The starting design is a nanobody directed at a KTSC domain-containing protein from Sutterella, possibly a single domain of it. How it sits is uncertain, since the prediction finds no reliable placement on the target. The structures and binding effects described here all come from computation, and none from experiment.

Target: MNRKPIHRGGILSAGYDPTRRWLDVEFDTHRVLRCENVGPEAASSFLRSASPFGYWKDEIEENYVVREISRAESEKERPIEKKGVDALKALFGE

Starting nanobody: QVQLVESGGRLVQTGGSLRLSCAASGDTSGLVYEGWFRQAPGKEREFVAAISVIFGETYYADSVAGRFTISRDNAKNTVALQMNSLKPEDTAIYYCAAVSLGDDGEFENYWGQGTQVTVSS

Co-folded model of the target and the binder:
């Protein structure tokens, strides 16, 4: 999963996978937390928040399954990354 | 329901540039991907480019990689396709498309009416 740099409120980066509904958040403690079954609205609100950590604590951590994963696991490019375009096209009905 | 309206298609010369725009309206809160497809006369519709709405991750067909750039303005709910180094092979109707993820976990897709791009020799 590719994560976008944030560098605000103790959060270094975050990434979202809408197919798996995973929100990965990297904290300045070097921990990476994977929040599961996160919808696009919640992921969008987290990114647009003036206080991403506050949003995460208030809206994500308590409402979703959260587990710690390694940085390498979060950054792992999936074996089907080149096939990801075909899966993406299928979502558009192609 | 999401409505998509493309604009910006026109006649340009080989080597020229053109910027397409797509405005999304309606219930856009669930959008996860937006993109562009194109269909030339006598050919099947083909993927051109897509962008993740939330994280801005971009995807390109091999035939346009390095020449086209997709971008999104989240404040305006618009997606743009910057097309550089245009070739006659890029002549097609360009369709804006979107994917939403509903509360029920189902994906839905939406399509615009298309905008004509013609690249002359």
């Amino acid at each position: 999963m590719n994560r976008k740099p944030i560098h605000r409120g103790g959060i270094l980066s975050a990434g979202y996978d809408p197919t798996r509904r995973w929100l990965d958040v990297e904290f300045d403690t070097h921990r990476v937390l994977r929040c599961e079954n996160v919808g696009p609205e919640a992921a969008s609100s987290f990114l647009r928040s003036a206080s991403p950590f506050g949003y995460w604590k208030d809206e994500i951590e308590e409402n979703y399954v959260v587990r710690e994963i390694s940085r390498a696991e979060s950054e792992k490019e999936r074996p089907i990354e080149k096939k990801g375009v075909d899966a993406l096209k299928a979502l558009f009905g192609e | 329901q999401v409505q998509l309206v493309e604009s910006g298609g026109r006649l340009v010369q080989t080597g020229g540039s053109l910027r397409l725009s797509c405005a999304a309206s309606g219930d856009t809160s669930g959008l996860v991907y937006e993109g562009w497809f194109r269909q030339a006369p006598g050919k099947e519709r083909e993927f051109v480019a897509a962008i993740s709405v939330i994280f801005g991750e971009t995807y390109y067909a091999d035939s346009v990689a390095g020449r086209f750039t997709i971008s999104r303005d989240n404040a305006k709910n618009t997606v743009a396709l910057q097309m550089n180094s245009l070739k006659p092979e890029d002549t097609a109707i360009y369709y804006c498309a979107a994917v939403s993820l509903g509360d029920d976990g189902e994906f839905e897709n939406y399509w615009g009416q298309g905008t004509q791009v013609t690249v002359s020799s």

Residues are numbered sequentially along each chain, without an antibody numbering scheme. Each design substitutes nanobody residues in the parent sequence, the best one so far.

## Design 1

What does Gly35Ala + Phe55Tyr do? Predicted binding is essentially unchanged, and the parent sequence stays. The substitutions add only a methyl group in CDR1 and a hydroxyl in CDR2, and the placement remains uncertain.

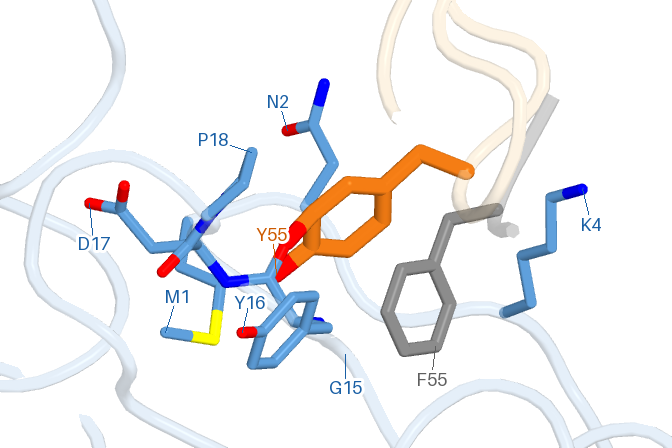
Phe55Tyr with target Lys4, Gly15 and Tyr16, showing the old side chain in gray, the new in orange and target residues in blue. In every panel, a dashed line is a polar contact in that particular model; the description keeps to bonds found in a majority of the models.

## Design 2

How does Tyr33Asn fare? The modelled interaction gets weaker, so it is dropped. A small polar amide offers less surface to bury than the CDR1 ring, though neither version docks reliably enough to confirm that explanation.

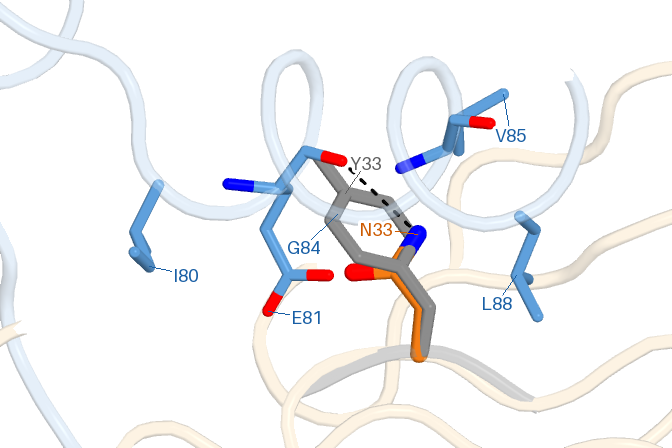
Tyr33Asn with target Ile80, Val85 and Leu88, the old binder laid onto the new pose.

## Design 3

What follows from Asn109Trp in CDR3? It is predicted to impair binding and is not kept. Tryptophan is much bulkier than asparagine, but there are no dependable contacts to show whether size is the cause.

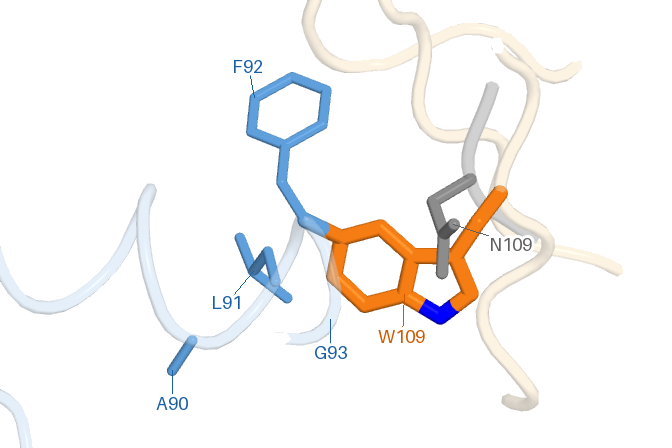
Asn109Trp with target Leu91, Phe92 and Gly93.

## Design 4

And Asn109Tyr? This design comes out behind the parent sequence in the prediction, again without a settled placement. Tyrosine can form hydrogen bonds, but its hydroxyl lies much farther from the backbone than asparagine's amide, so it may be a poor stand-in.

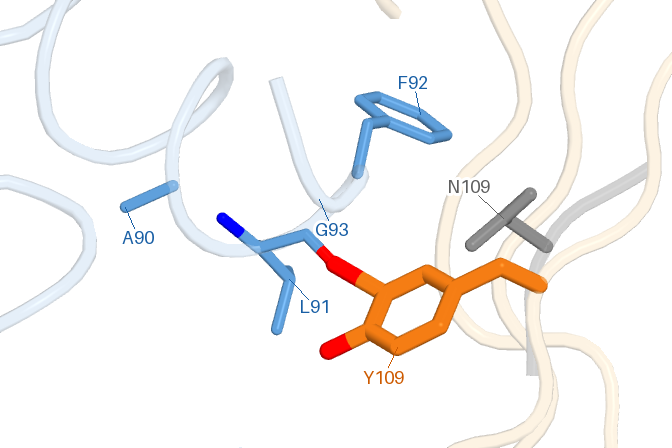
Asn109Tyr with target Leu91, Phe92 and Gly93.

## Design 5

What is the effect of Gly35Gln? It is predicted to destabilize the complex and is discarded. A long polar side chain may be hard to accommodate at this CDR1 position, although the uncertain docking leaves that a guess.

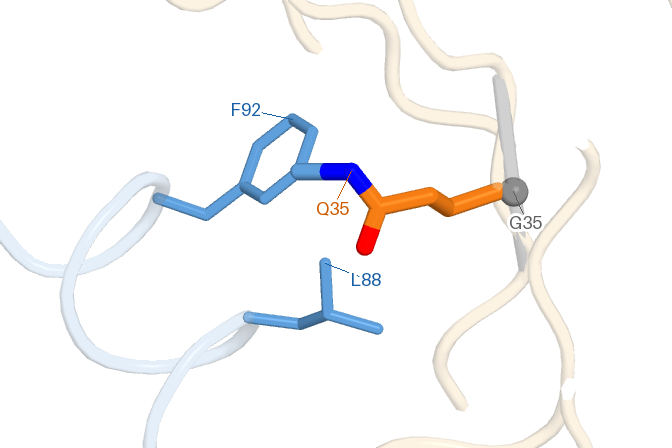
Gly35Gln with target Leu88 and Phe92, the old binder superposed on the new pose.

## Design 6

How does Asn109Met compare with the parent sequence? The modelled interaction is weaker, so asparagine stays. Contacts remain unresolved, but a flexible chain losing out as the rings did suggests that this position prefers something short and polar.

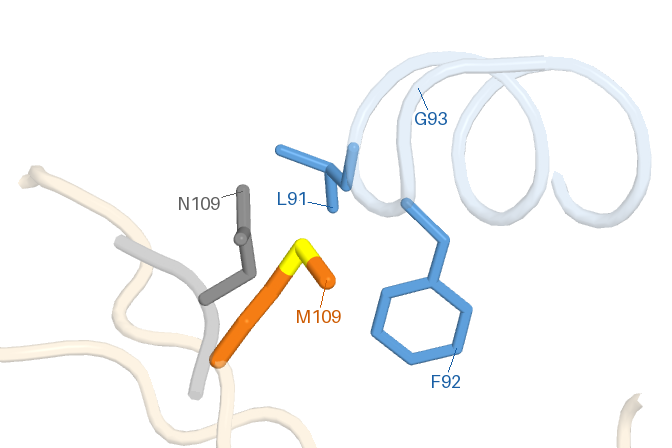
Asn109Met with target Leu91, Phe92 and Gly93.

## Design 7

What happens with Val99Trp? The substitution is predicted to be damaging and is left behind. A large indole could crowd this part of CDR3, but neither structure is certain enough to show a clash.

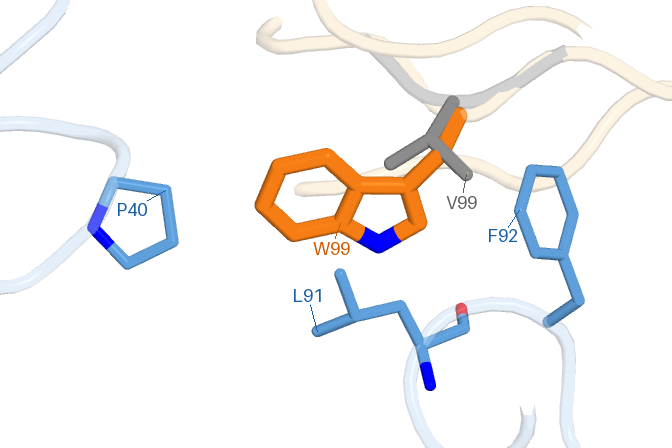
Val99Trp with target Pro40, Leu91 and Phe92, the old binder laid onto the new pose.

## Design 8

What does Gly35Gln + Phe55Met bring? The pair comes out behind in the prediction, with docking still unsettled, and is dropped. Gly35Gln was already unfavorable alone, so this says little about methionine in CDR2.

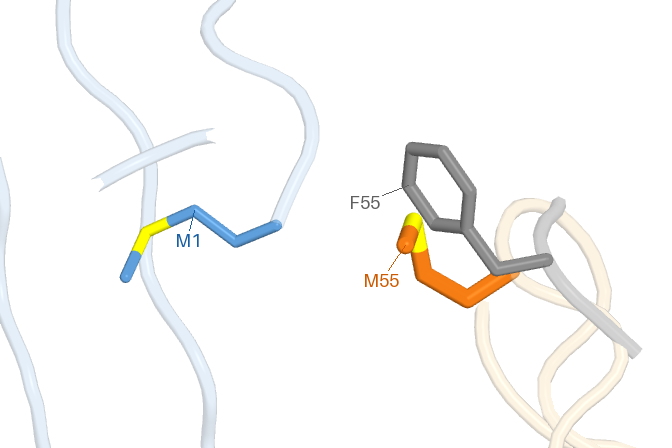
Phe55Met with target Met1, the old binder superposed on the new pose.

## Design 9

Where does Ser29His leave the design? It is predicted to be tolerated, with no clear gain, and the parent sequence stands. The CDR1 histidine makes no consistent contact with the target, which may be why it matters so little.

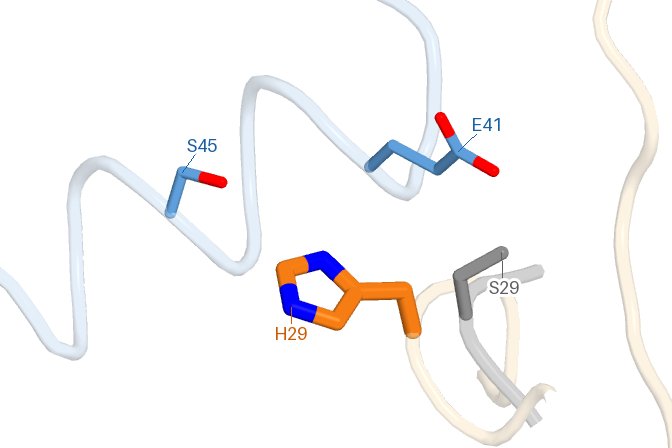
Ser29His with target Glu41 and Ser45.

## Design 10

What comes of Tyr33Lys + Ala97Met? Together they are predicted to impair binding, and neither is kept. One replaces a CDR1 ring with a charged chain, and the other enlarges a small CDR3 residue. Without a trustworthy placement, their effects cannot be separated.

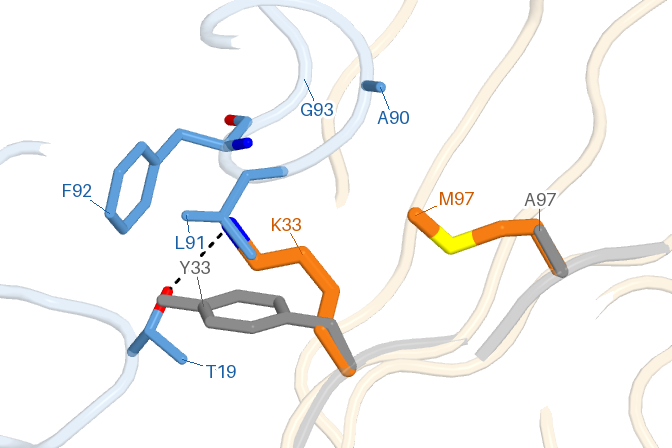
Tyr33Lys + Ala97Met with target Thr19, Leu91 and Phe92, the old binder laid onto the new pose.

## Design 11

How does Ala50Glu perform? The modelled interaction gets weaker, so alanine remains. Burying a carboxylate from this CDR2 position would be costly without a partner charge, though no reliable contacts are available to check the idea.

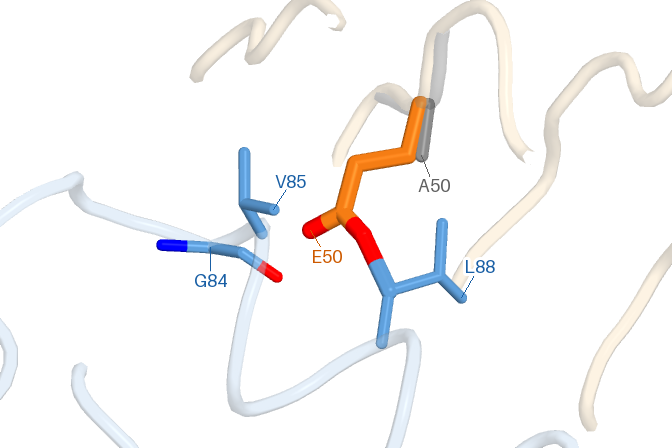
Ala50Glu with target Gly84, Val85 and Leu88, the old binder superposed on the new pose.

## Design 12

What does Ser52Asp change? It is predicted to stabilize the complex, and this design becomes the parent sequence. The nanobody now has a defined placement, with Asp52 in CDR2 just grazing target Arg78. Their opposite charges may help, but so slight a contact does not fully explain the gain.

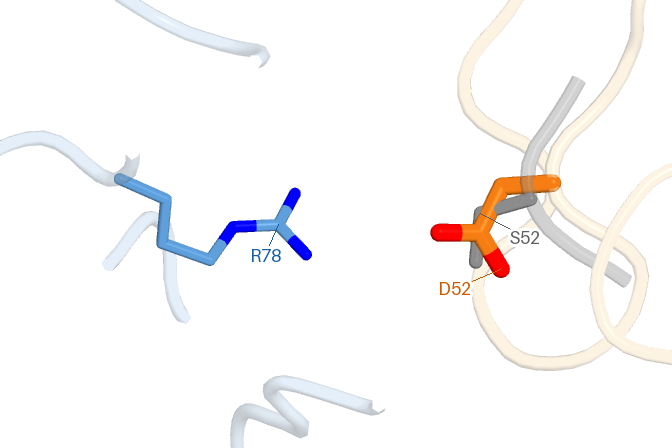
Ser52Asp with target Arg78.

## Design 13

What is the result of Tyr59Gly + Asn109Met? The modelled interaction gets much weaker, and both are rejected. In the parent sequence, Tyr59 of CDR2 rests against target Ile80 and Leu88, while Asn109 lies against target Phe92. With the substitutions, the placement becomes uncertain again.

Removing the ring plausibly uncovers a hydrophobic patch. However, Asn109Met was unfavorable alone in the starting design, so the loss cannot be assigned to glycine only.

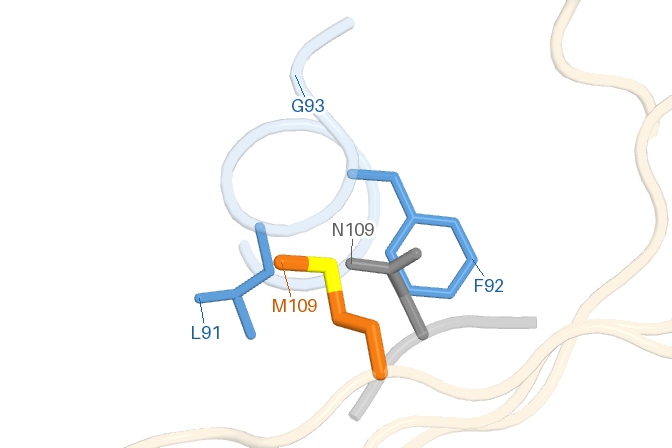
Asn109Met with target Leu91, Phe92 and Gly93.

## Design 14

How does Ala97Trp turn out? It falls far behind in the prediction and is not carried forward. Ala97 fits against target Phe92, whereas the tryptophan version no longer docks reliably. There is probably little room beside the target's ring, which is also consistent with the loss in the design containing Ala97Met.

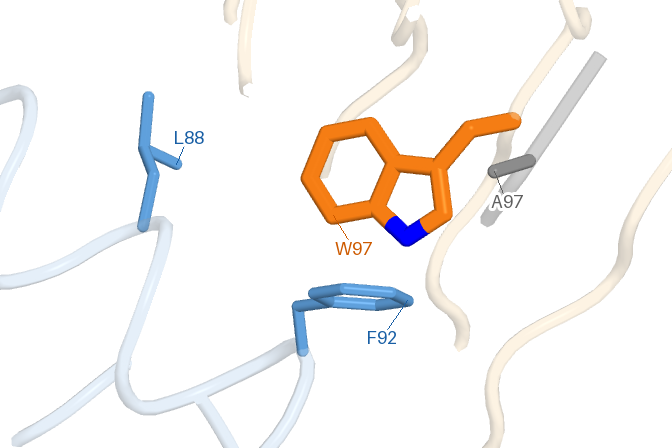
Ala97Trp with target Leu88 and Phe92.

## Design 15

What about Ile54Val in CDR2? It is predicted to improve binding and joins Ser52Asp in the parent sequence. Isoleucine touched target Tyr16 and Pro40, and valine keeps both while adding target Ala43. Meanwhile, nanobody Leu101 trades its contact with target Pro18 for one with Arg21. The shorter side chain may let the loop settle more snugly into this largely nonpolar site.

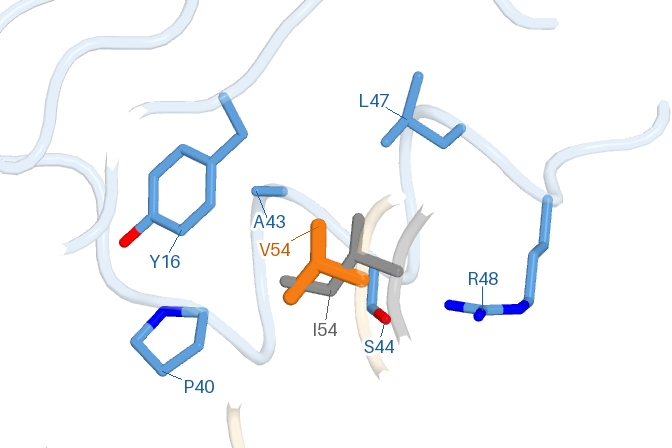
Ile54Val with target Tyr16, Pro40 and Ala43.

## Design 16

What does Leu31Ser + Phe55Met do? The modelled interaction gets much stronger, and both substitutions are kept. Position 31 in CDR1 only brushes target Pro40, before and after. Phe55 lay against target Asn2, Arg3, Lys4 and Gly15, while Met55 keeps Lys4 and Gly15, gives up the other two and reaches Tyr16.

Flexible methionine may follow the target's strand better than a rigid ring, and serine may remove hydrophobic surface that was doing little. Neither was tried alone, so the gain belongs to the pair.

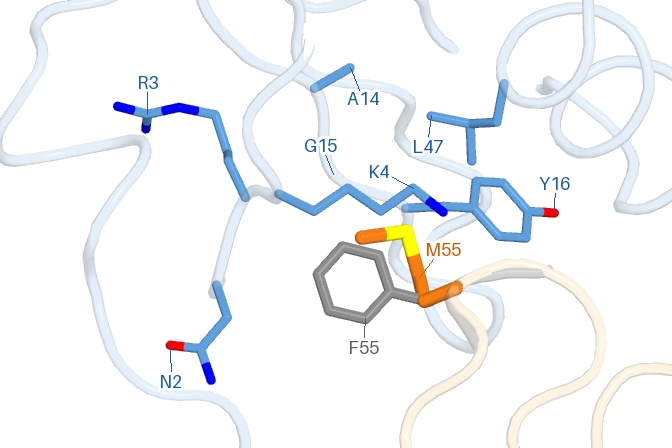
Phe55Met with target Asn2, Arg3, Lys4, Gly15 and Tyr16.

## What this target wants

The best design carries Leu31Ser + Ser52Asp + Ile54Val + Phe55Met. It comes out far ahead of the start in the prediction and has a confidently modelled interface.

Its sequence: QVQLVESGGRLVQTGGSLRLSCAASGDTSGSVYEGWFRQAPGKEREFVAAIDVVMGETYYADSVAGRFTISRDNAKNTVALQMNSLKPEDTAIYYCAAVSLGDDGEFENYWGQGTQVTVSS

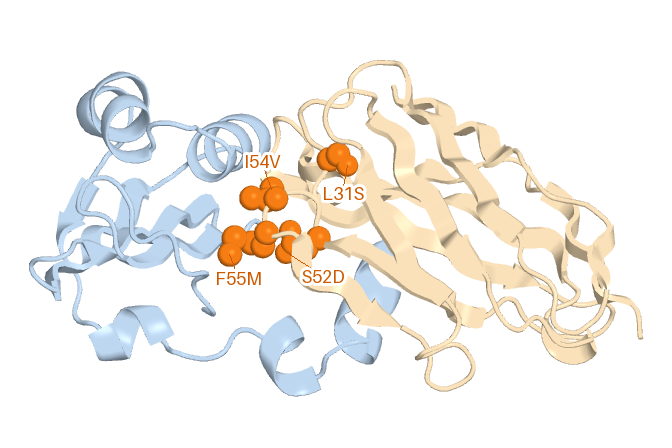
The whole final complex, with the target pale blue, the binder pale orange and side chains that differ from the start as orange spheres.

The predictions favor nonpolar cover for the target's helical Ile80, Val85, Leu88, Leu91 and Phe92. The nanobody supplies aromatic rings at Tyr33, Phe37, Phe47, Tyr59, Phe107 and Trp111, and compact side chains at Ala50, Ala97 and Val99. A second patch, around target Gly15, Tyr16, Pro40 and Ala43, suits the modest hydrophobic side chains of nanobody Val54 and Met55, with Val32 and Leu101 also meeting Pro40.

Polar contacts complete the modelled interface. Nanobody Asn109 hydrogen-bonds to the backbone of target Leu91, which may explain why tryptophan, tyrosine and methionine all did worse there. Nanobody Arg45 forms a salt bridge with target Glu94, and nanobody Asn74 and the Val53 backbone hydrogen-bond to target Arg48. Aspartate is favored at nanobody position 52, although its role is unclear.

On the nanobody, the predictions argue against bulk at 97 and 99, glutamine at 35, glutamate at 50, and replacing Tyr33 or Asn109. Keeping Tyr59 also looks prudent, though it was changed only as part of a pair.